Student: What surface does this minibinder cover on LarE, the ATP-dependent sacrificial sulfur transferase from Chloroflexota?

Target sequence: MRQLLSSERSSNSISNKLVELENFIASYSKVLVAYSGGVDSSLVAFVSSKVLNKGNAKIILANSPSLNSRELKYARELANKNDWNYSEIETNEFDNQDYRKNNPSRCFFCKFELYSSLDKISKECGIEVVFNGTNLDDLGDYRPGNKAASQIKVVSPLLECNISKSEVRDISLSLGLENWSKPAQPCLASRVPYGTEITMNILKQIEDAENYLHDLGFRNFRVRNHGSVARIELDESDFKTILNKKLRFGIDEKFKKLGFKFVSLDLKSFESGSLNSEI

Starting binder: MSEEEREEILKQIIELIEEFLQYVYDFYKFAEKNKDDESKMKIIQLMFEEEYQQFMKKMENLLKKLQ

Predicted starting complex, target first:
Amino acid sequence: MRQLLSSERSSNSISNKLVELENFIASYSKVLVAYSGGVDSSLVAFVSSKVLNKGNAKIILANSPSLNSRELKYARELANKNDWNYSEIETNEFDNQDYRKNNPSRCFFCKFELYSSLDKISKECGIEVVFNGTNLDDLGDYRPGNKAASQIKVVSPLLECNISKSEVRDISLSLGLENWSKPAQPCLASRVPYGTEITMNILKQIEDAENYLHDLGFRNFRVRNHGSVARIELDESDFKTILNKKLRFGIDEKFKKLGFKFVSLDLKSFESGSLNSEI
Amino acid sequence: MSEEEREEILKQIIELIEEFLQYVYDFYKFAEKNKDDESKMKIIQLMFEEEYQQFMKKMENLLKKLQ
């Protein structure tokens, strides 16, 4: 009884949040959506396309060297299945030395390049606003700038409607959006230690290593590039599997063909998702 | 809370501050580089504020652990 009542309340609360999101988006006539294939931006793209129709919601993905090709393929397939007004841009963050230096500010330069490109496109297309997928857990009660006084047309519908990450997943499930349970996938550059220069060769090496682990059936992992050393971060539940002799030897052989001299397993289990939800 | 747990939290706070100071320095230099481009400066201002608020949220979470 108690579990059933809690589930019914959650469903009613989610329906109310969806209506609020729909109404918020409906207050705009034409929008440009910064789409990544992640659950947050996919929900924004889905609701924008539904509420404003295909002609008034332009869904744009940045095809960056830091975007894993498997993630890119997934993002394309999701957009195609939902018949969105979808297109891609190429971003030029690698032309920026400040990005390649890979200081803690790296993500700023990547994000700056994205929003500069989207702002230009929005002005060329006569679209007044760029939507992103920032949610309540990303910024809490803070809302960027006074929207009436702001001269920047970037809006975060999930944040404005006080929608948390868990609520994004619940709403997406209720809408039949297939990526509702997909975990966050930070860009490939995050696998390079701060202060180490990011190169195309390093990103390719990391991508190929991670795709190989994915092909073996692993899902929650990172391959950290420490020059000649690959450090595998792995979900606790997968330690027994990866230590299987045949599988472990195959991983070592593959990673050495990719250019690593040593392959290591980090003894500290991978804990990424829960830290983000605790904010 | 053990003294070891407290020391670890304090270490994390120091690391967060150090990372944020490097971030502020890079923002300042980038803003100066783009100061004559009004569109870029608006984006930079938005992104500075968002990053500052994420820093504040992380700091609040760490300070709560000391209590």

Tutor: Its two helices cover a helical patch bearing the target's Phe108, Phe109, Lys111 and Phe112, plus nearby loops. All structures and outcomes here are computed, so any verdict on binding is a prediction from a modeled interface score.

Student: How do the binder mutations Gln22Arg, Phe30Asp, Lys33His and Glu50Gln fare together?

Tutor: The variant is far inferior by the score, and cannot be placed reliably. In helix 1, Phe30 originally rests against the target's Phe108, Phe109 and Phe112, while Lys33 pairs with its Asp98. Putting a charge among aromatic rings could be costly, but any of the mutations may contribute.

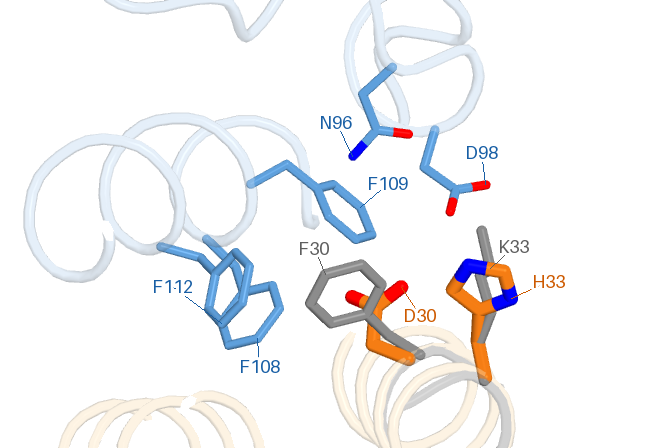
Phe30Asp and Lys33His laid onto the earlier pose near Asp98, Phe108, Phe109 and Phe112, with old side chains gray, new ones orange and target residues blue. Each close-up shows one of several predicted models, with close polar atoms joined by dashes; some don't hold up in repeat predictions, and the text doesn't count them.

Student: What about Phe30Tyr with Phe48Asn?

Tutor: It underperforms the start in silico, again with an uncertain pose. Tyr30 adds a hydroxyl at a greasy site, and Asn48 removes a helix 2 ring that grazes the target's Phe108. Either could matter.

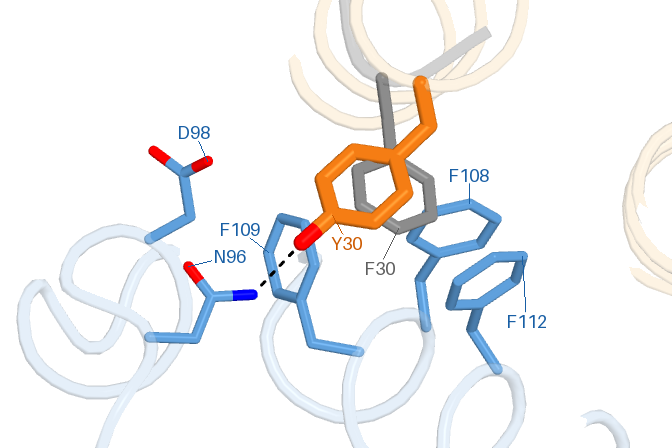
Phe30Tyr beside the target's Phe108, Phe109 and Phe112.

Student: And Ser39Trp with Lys42Gln, in helix 2?

Tutor: The score is about level. Trp39 reaches the target's Tyr115, Ser116 and Asp119, where serine makes little contact, and position 42 stays peripheral. The binder shifts and loses contacts elsewhere, perhaps canceling any gain.

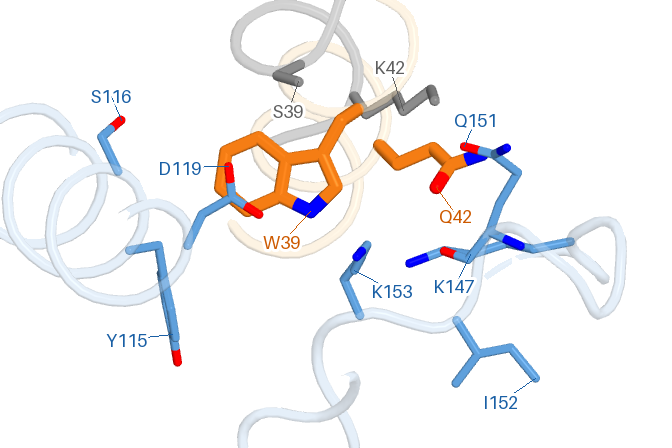
Ser39Trp and Lys42Gln near the target's Tyr115, Ser116, Asp119 and Gln151.

Student: Does Phe27Met with Gln54Glu change anything?

Tutor: It ties in silico. Met27, in helix 1, still meets the target's Phe108, suggesting that a ring is unnecessary there. Glu54, in helix 2, loosens the contact with its Leu139. The start remains the working design.

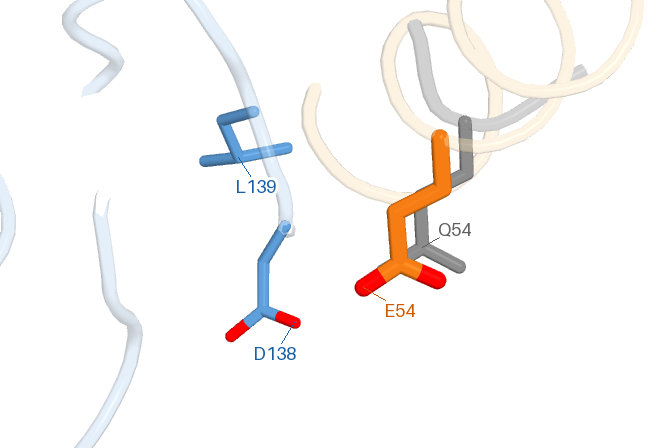
Gln54Glu near the target's Asp138 and Leu139.

Student: What do Gln22Ile, Ser39Thr, Lys57Asn and Glu60Arg do?

Tutor: Together they outperform the start in silico, giving a new working design. Ile22 adds the target's Asn103 to an existing Pro104 contact, and Thr39 settles against its Ser150. In helix 2, Asn57 hydrogen-bonds to the backbone of the target's Asp137, which lysine only skims. Position 60 has no lasting partner either way. The credit cannot be divided.

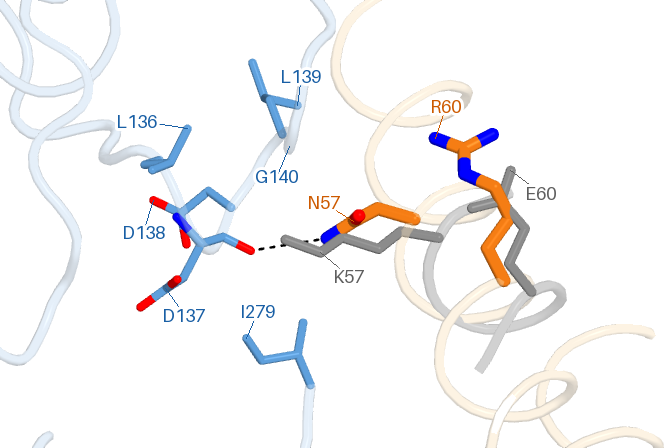
Lys57Asn and Glu60Arg near the target's Asp137, Asp138 and Leu139.

Student: How does Glu19Asp do, in helix 1?

Tutor: By the score, it matches the working design and is not kept. The shorter acid still touches the target's Pro104, so the extra length appears dispensable.

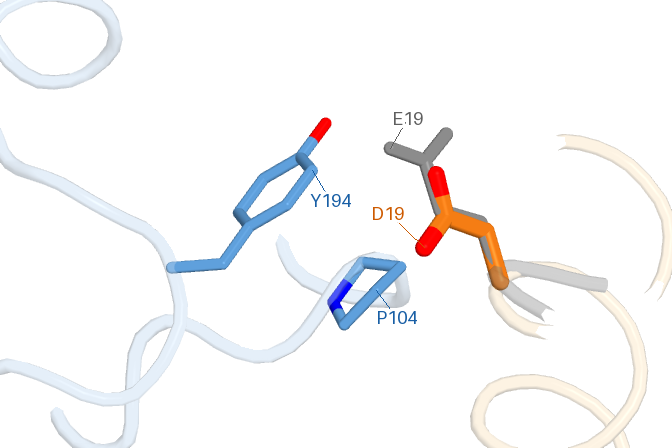
Glu19Asp beside the target's Pro104 and Tyr194.

Student: And Gln12Leu with Lys58Gln?

Tutor: The pair draws level in silico and is set aside. Leu12 gives helix 1 a new contact with the target's Ile279, while Gln58 loses helix 2's faint one. This edge seems to offer little.

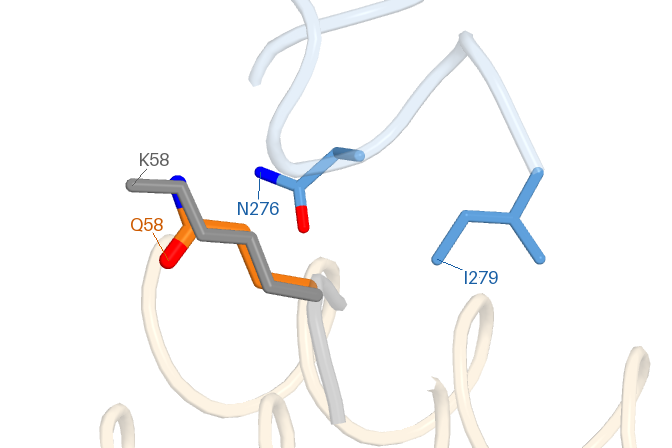
Lys58Gln near the target's Asn276 and Ile279.

Student: What happens with Glu19Phe and Asp26Leu?

Tutor: The variant is far inferior by the score. Phe19 still meets the target's Pro104, but Leu26, also in helix 1, cannot make aspartate's hydrogen bonds to its Asn103 and Ser105. Losing that polar anchor is a plausible cause, though Phe19 may share the blame.

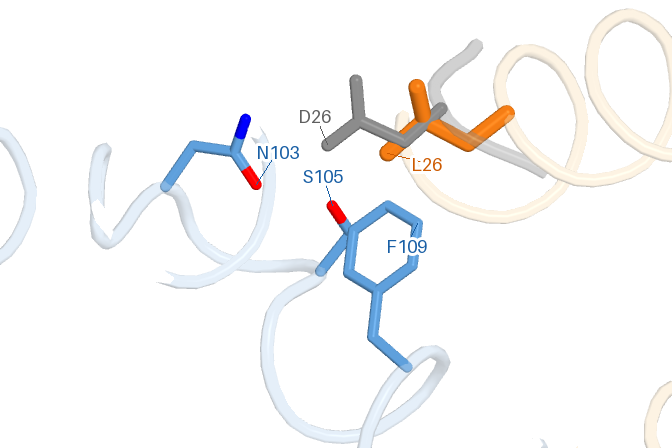
Asp26Leu beside the target's Asn103, Ser105 and Phe109.

Student: What about Glu50Lys, in helix 2?

Tutor: That mutation underperforms in silico. In the working design, Glu50 forms a salt bridge with the target's Lys111. Lys50 puts a positive charge there instead, and the repulsion probably outweighs its new hydrogen bond to the target's Thr134.

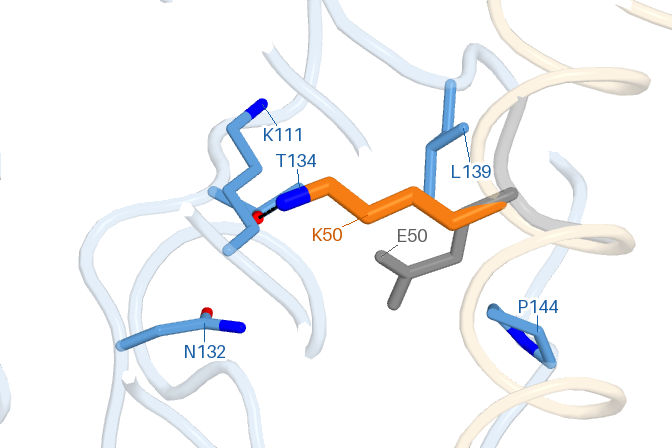
Glu50Lys near the target's Lys111 and Thr134.

Student: How do Ile43Leu and Leu46Phe compare?

Tutor: This helix 2 pair is superior by the score and is carried forward. Leu43 keeps the target's Phe112 and Tyr115 but leaves its Ala149, while Phe46 retains its Val154. The new shapes may fit this nonpolar surface more snugly, although the contacts show no obvious gain at either position.

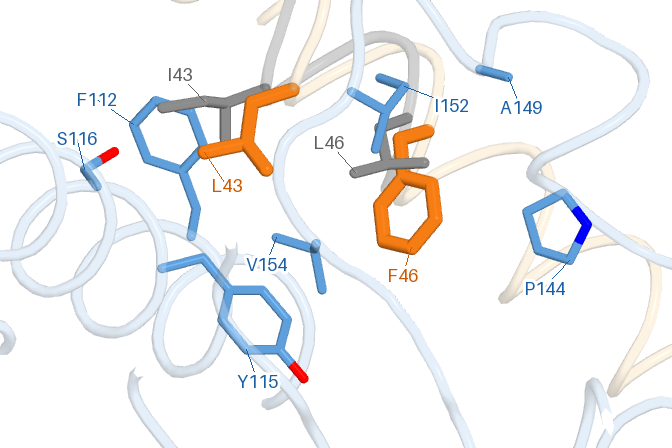
Ile43Leu and Leu46Phe near the target's Phe112, Tyr115, Ala149 and Val154.

Student: And Tyr23Ala, in helix 1?

Tutor: In silico it outperforms the working design and replaces it. Tyrosine touches the target's Ser105 and Phe108, whereas alanine keeps only Ser105. Lost contact doesn't explain a gain. Alanine favors helices and may relieve crowding, but that is inference.

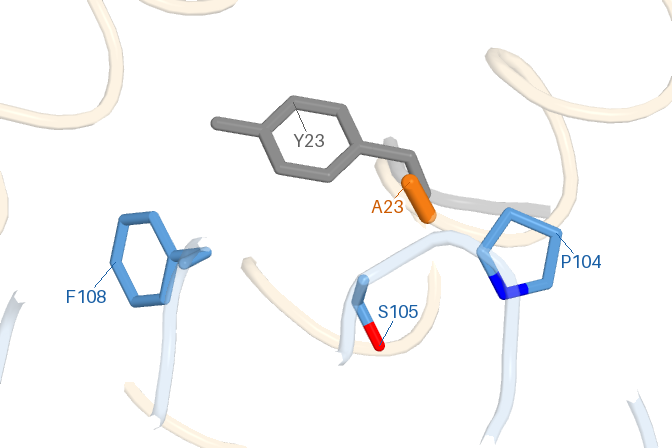
Tyr23Ala near the target's Pro104, Ser105 and Phe108.

Student: What does Glu19Asp do alongside Glu51Arg?

Tutor: The combination is inferior by the score. Asp19 preserves glutamate's contacts, now the target's Pro104 and Tyr194. In helix 2, Arg51 forfeits glutamate's contact with the target's Phe108 and its salt bridge to Lys111. Since Glu19Asp alone is neutral in an earlier design, the charge reversal is the likelier cause.

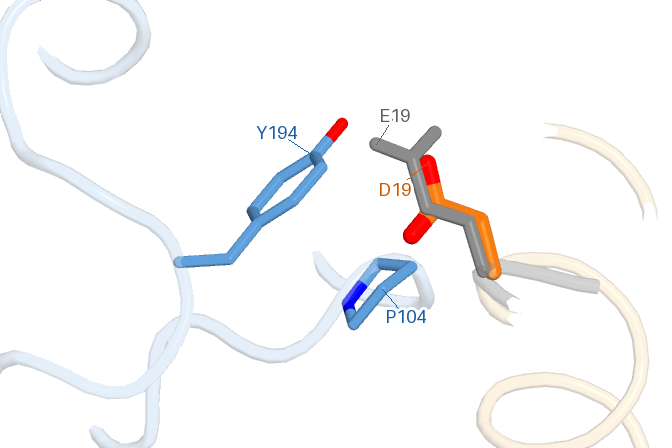
Glu19Asp near the target's Pro104 and Tyr194.

Student: And Glu19Asp alongside Phe27Met?

Tutor: This pairing outperforms the working design in silico, so both are kept. Asp19 holds the same partners, Met27 keeps the target's Phe108 but releases its Ser105, and the binder's Ala23 gains the target's Pro104. Both mutations appear in earlier ties, so the benefit may depend on their combination or on the changed surroundings.

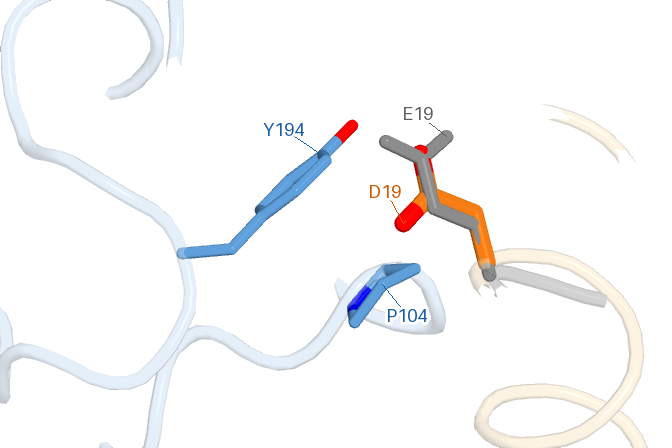
Glu19Asp with the target's Pro104 and Tyr194.

Student: What comes of Ala23Leu, Lys29Ser, Phe30Asn and Phe46Tyr?

Tutor: The variant underperforms in silico. Leu23 trades the target's Pro104 for Phe108, and Ser29 removes a positive charge near its Lys101. Asn30 loses the target's Phe112, while Tyr46 leaves its Pro144 for Ala148, Ala149 and Ile152. The whole binder shifts. Replacing Phe30 again accompanies a decline, though no variant isolates it.

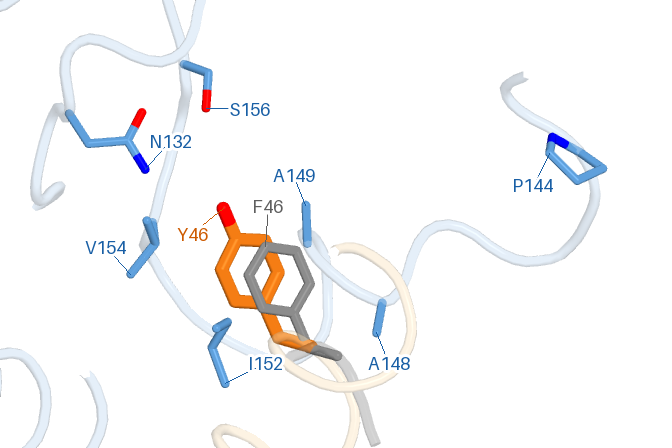
Phe46Tyr near the target's Pro144, Ala148, Ala149, Ile152 and Val154.

Student: How about Gln45Leu with Met47Leu, in helix 2?

Tutor: Superior by the score, this becomes the working design. Position 45 has no stable partner before or after. Leu47 keeps methionine's contacts with the target's Phe108, Lys111 and Phe112 and adds Tyr115, and the binder's Glu50 regains its salt bridge. Branched leucine may fill this aromatic patch better, though Leu45 could also contribute.

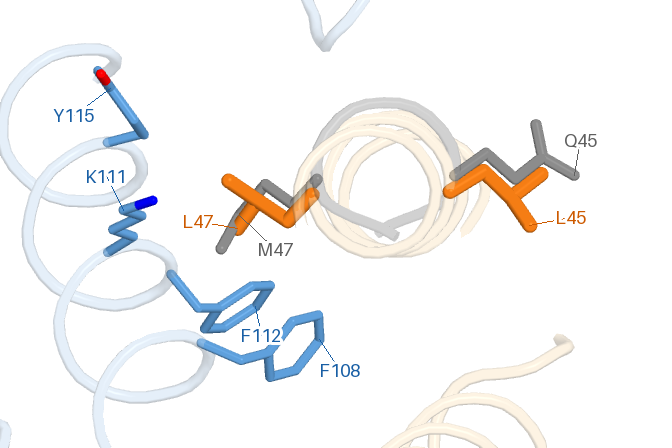
Met47Leu and Gln45Leu near the target's Phe108, Lys111, Phe112 and Tyr115.

Student: And Lys42Met with Gln54His?

Tutor: The score is essentially unchanged, so neither is kept. Met42, like lysine, only brushes the target around Ser150. His54 retains the target's Leu139 and adds a hydrogen bond to its Asp138 backbone, without evident benefit.

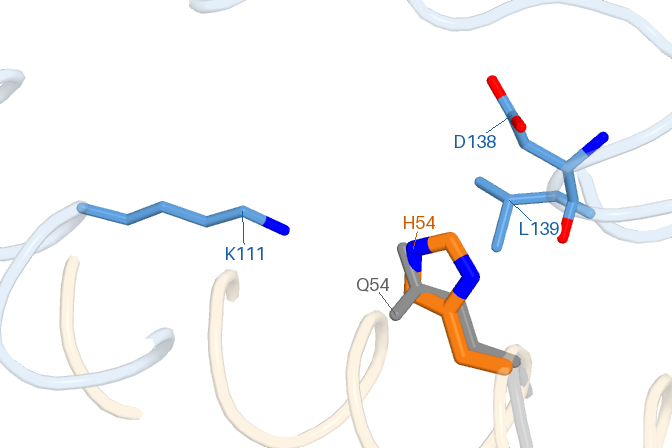
Gln54His near the target's Asp138 and Leu139.

Student: Which design comes out best overall?

Tutor: The variant that adds Gln45Leu and Met47Leu. It also carries Glu19Asp, Gln22Ile, Tyr23Ala, Phe27Met, Ser39Thr, Ile43Leu, Leu46Phe, Lys57Asn and Glu60Arg. It far outperforms the start in silico, with a confidently predicted interface.

Final binder: MSEEEREEILKQIIELIEDFLIAVYDMYKFAEKNKDDETKMKLILFLFEEEYQQFMNKMRNLLKKLQ

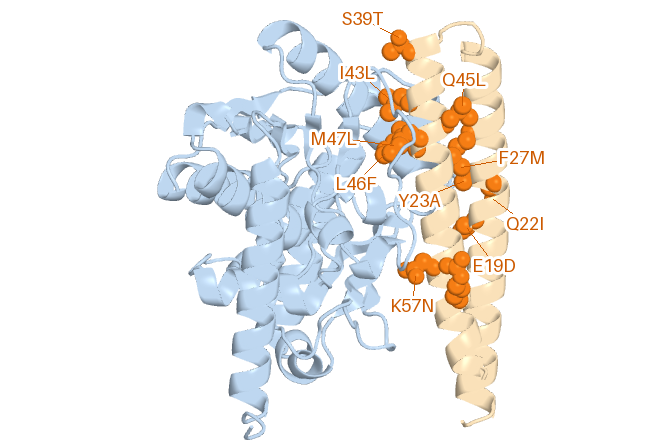
The final complex, with the target pale blue, the binder pale orange and side chains that differ from the start as orange spheres.

Student: So what does this target want from a binder?

Tutor: The predictions favor a nonpolar core over the target's Phe108, Phe109, Phe112 and Tyr115, supplied by the binder's Met27, Phe30, Leu43, Ile44 and Leu47, with Phe46 against the target's Val154. They favor a small side chain at binder position 23.

Around that core, the favored design uses Asp26 to hydrogen-bond with the target's Asn103 and Ser105, Glu50 and Glu51 to pair with its Lys111, and Asn57 to reach its Asp137 backbone. The predictions argue against positive charge facing Lys111 and, less conclusively, against polar replacements for Phe30 or a greasy one for Asp26. Extra contacts at the rim do not reliably improve predicted binding.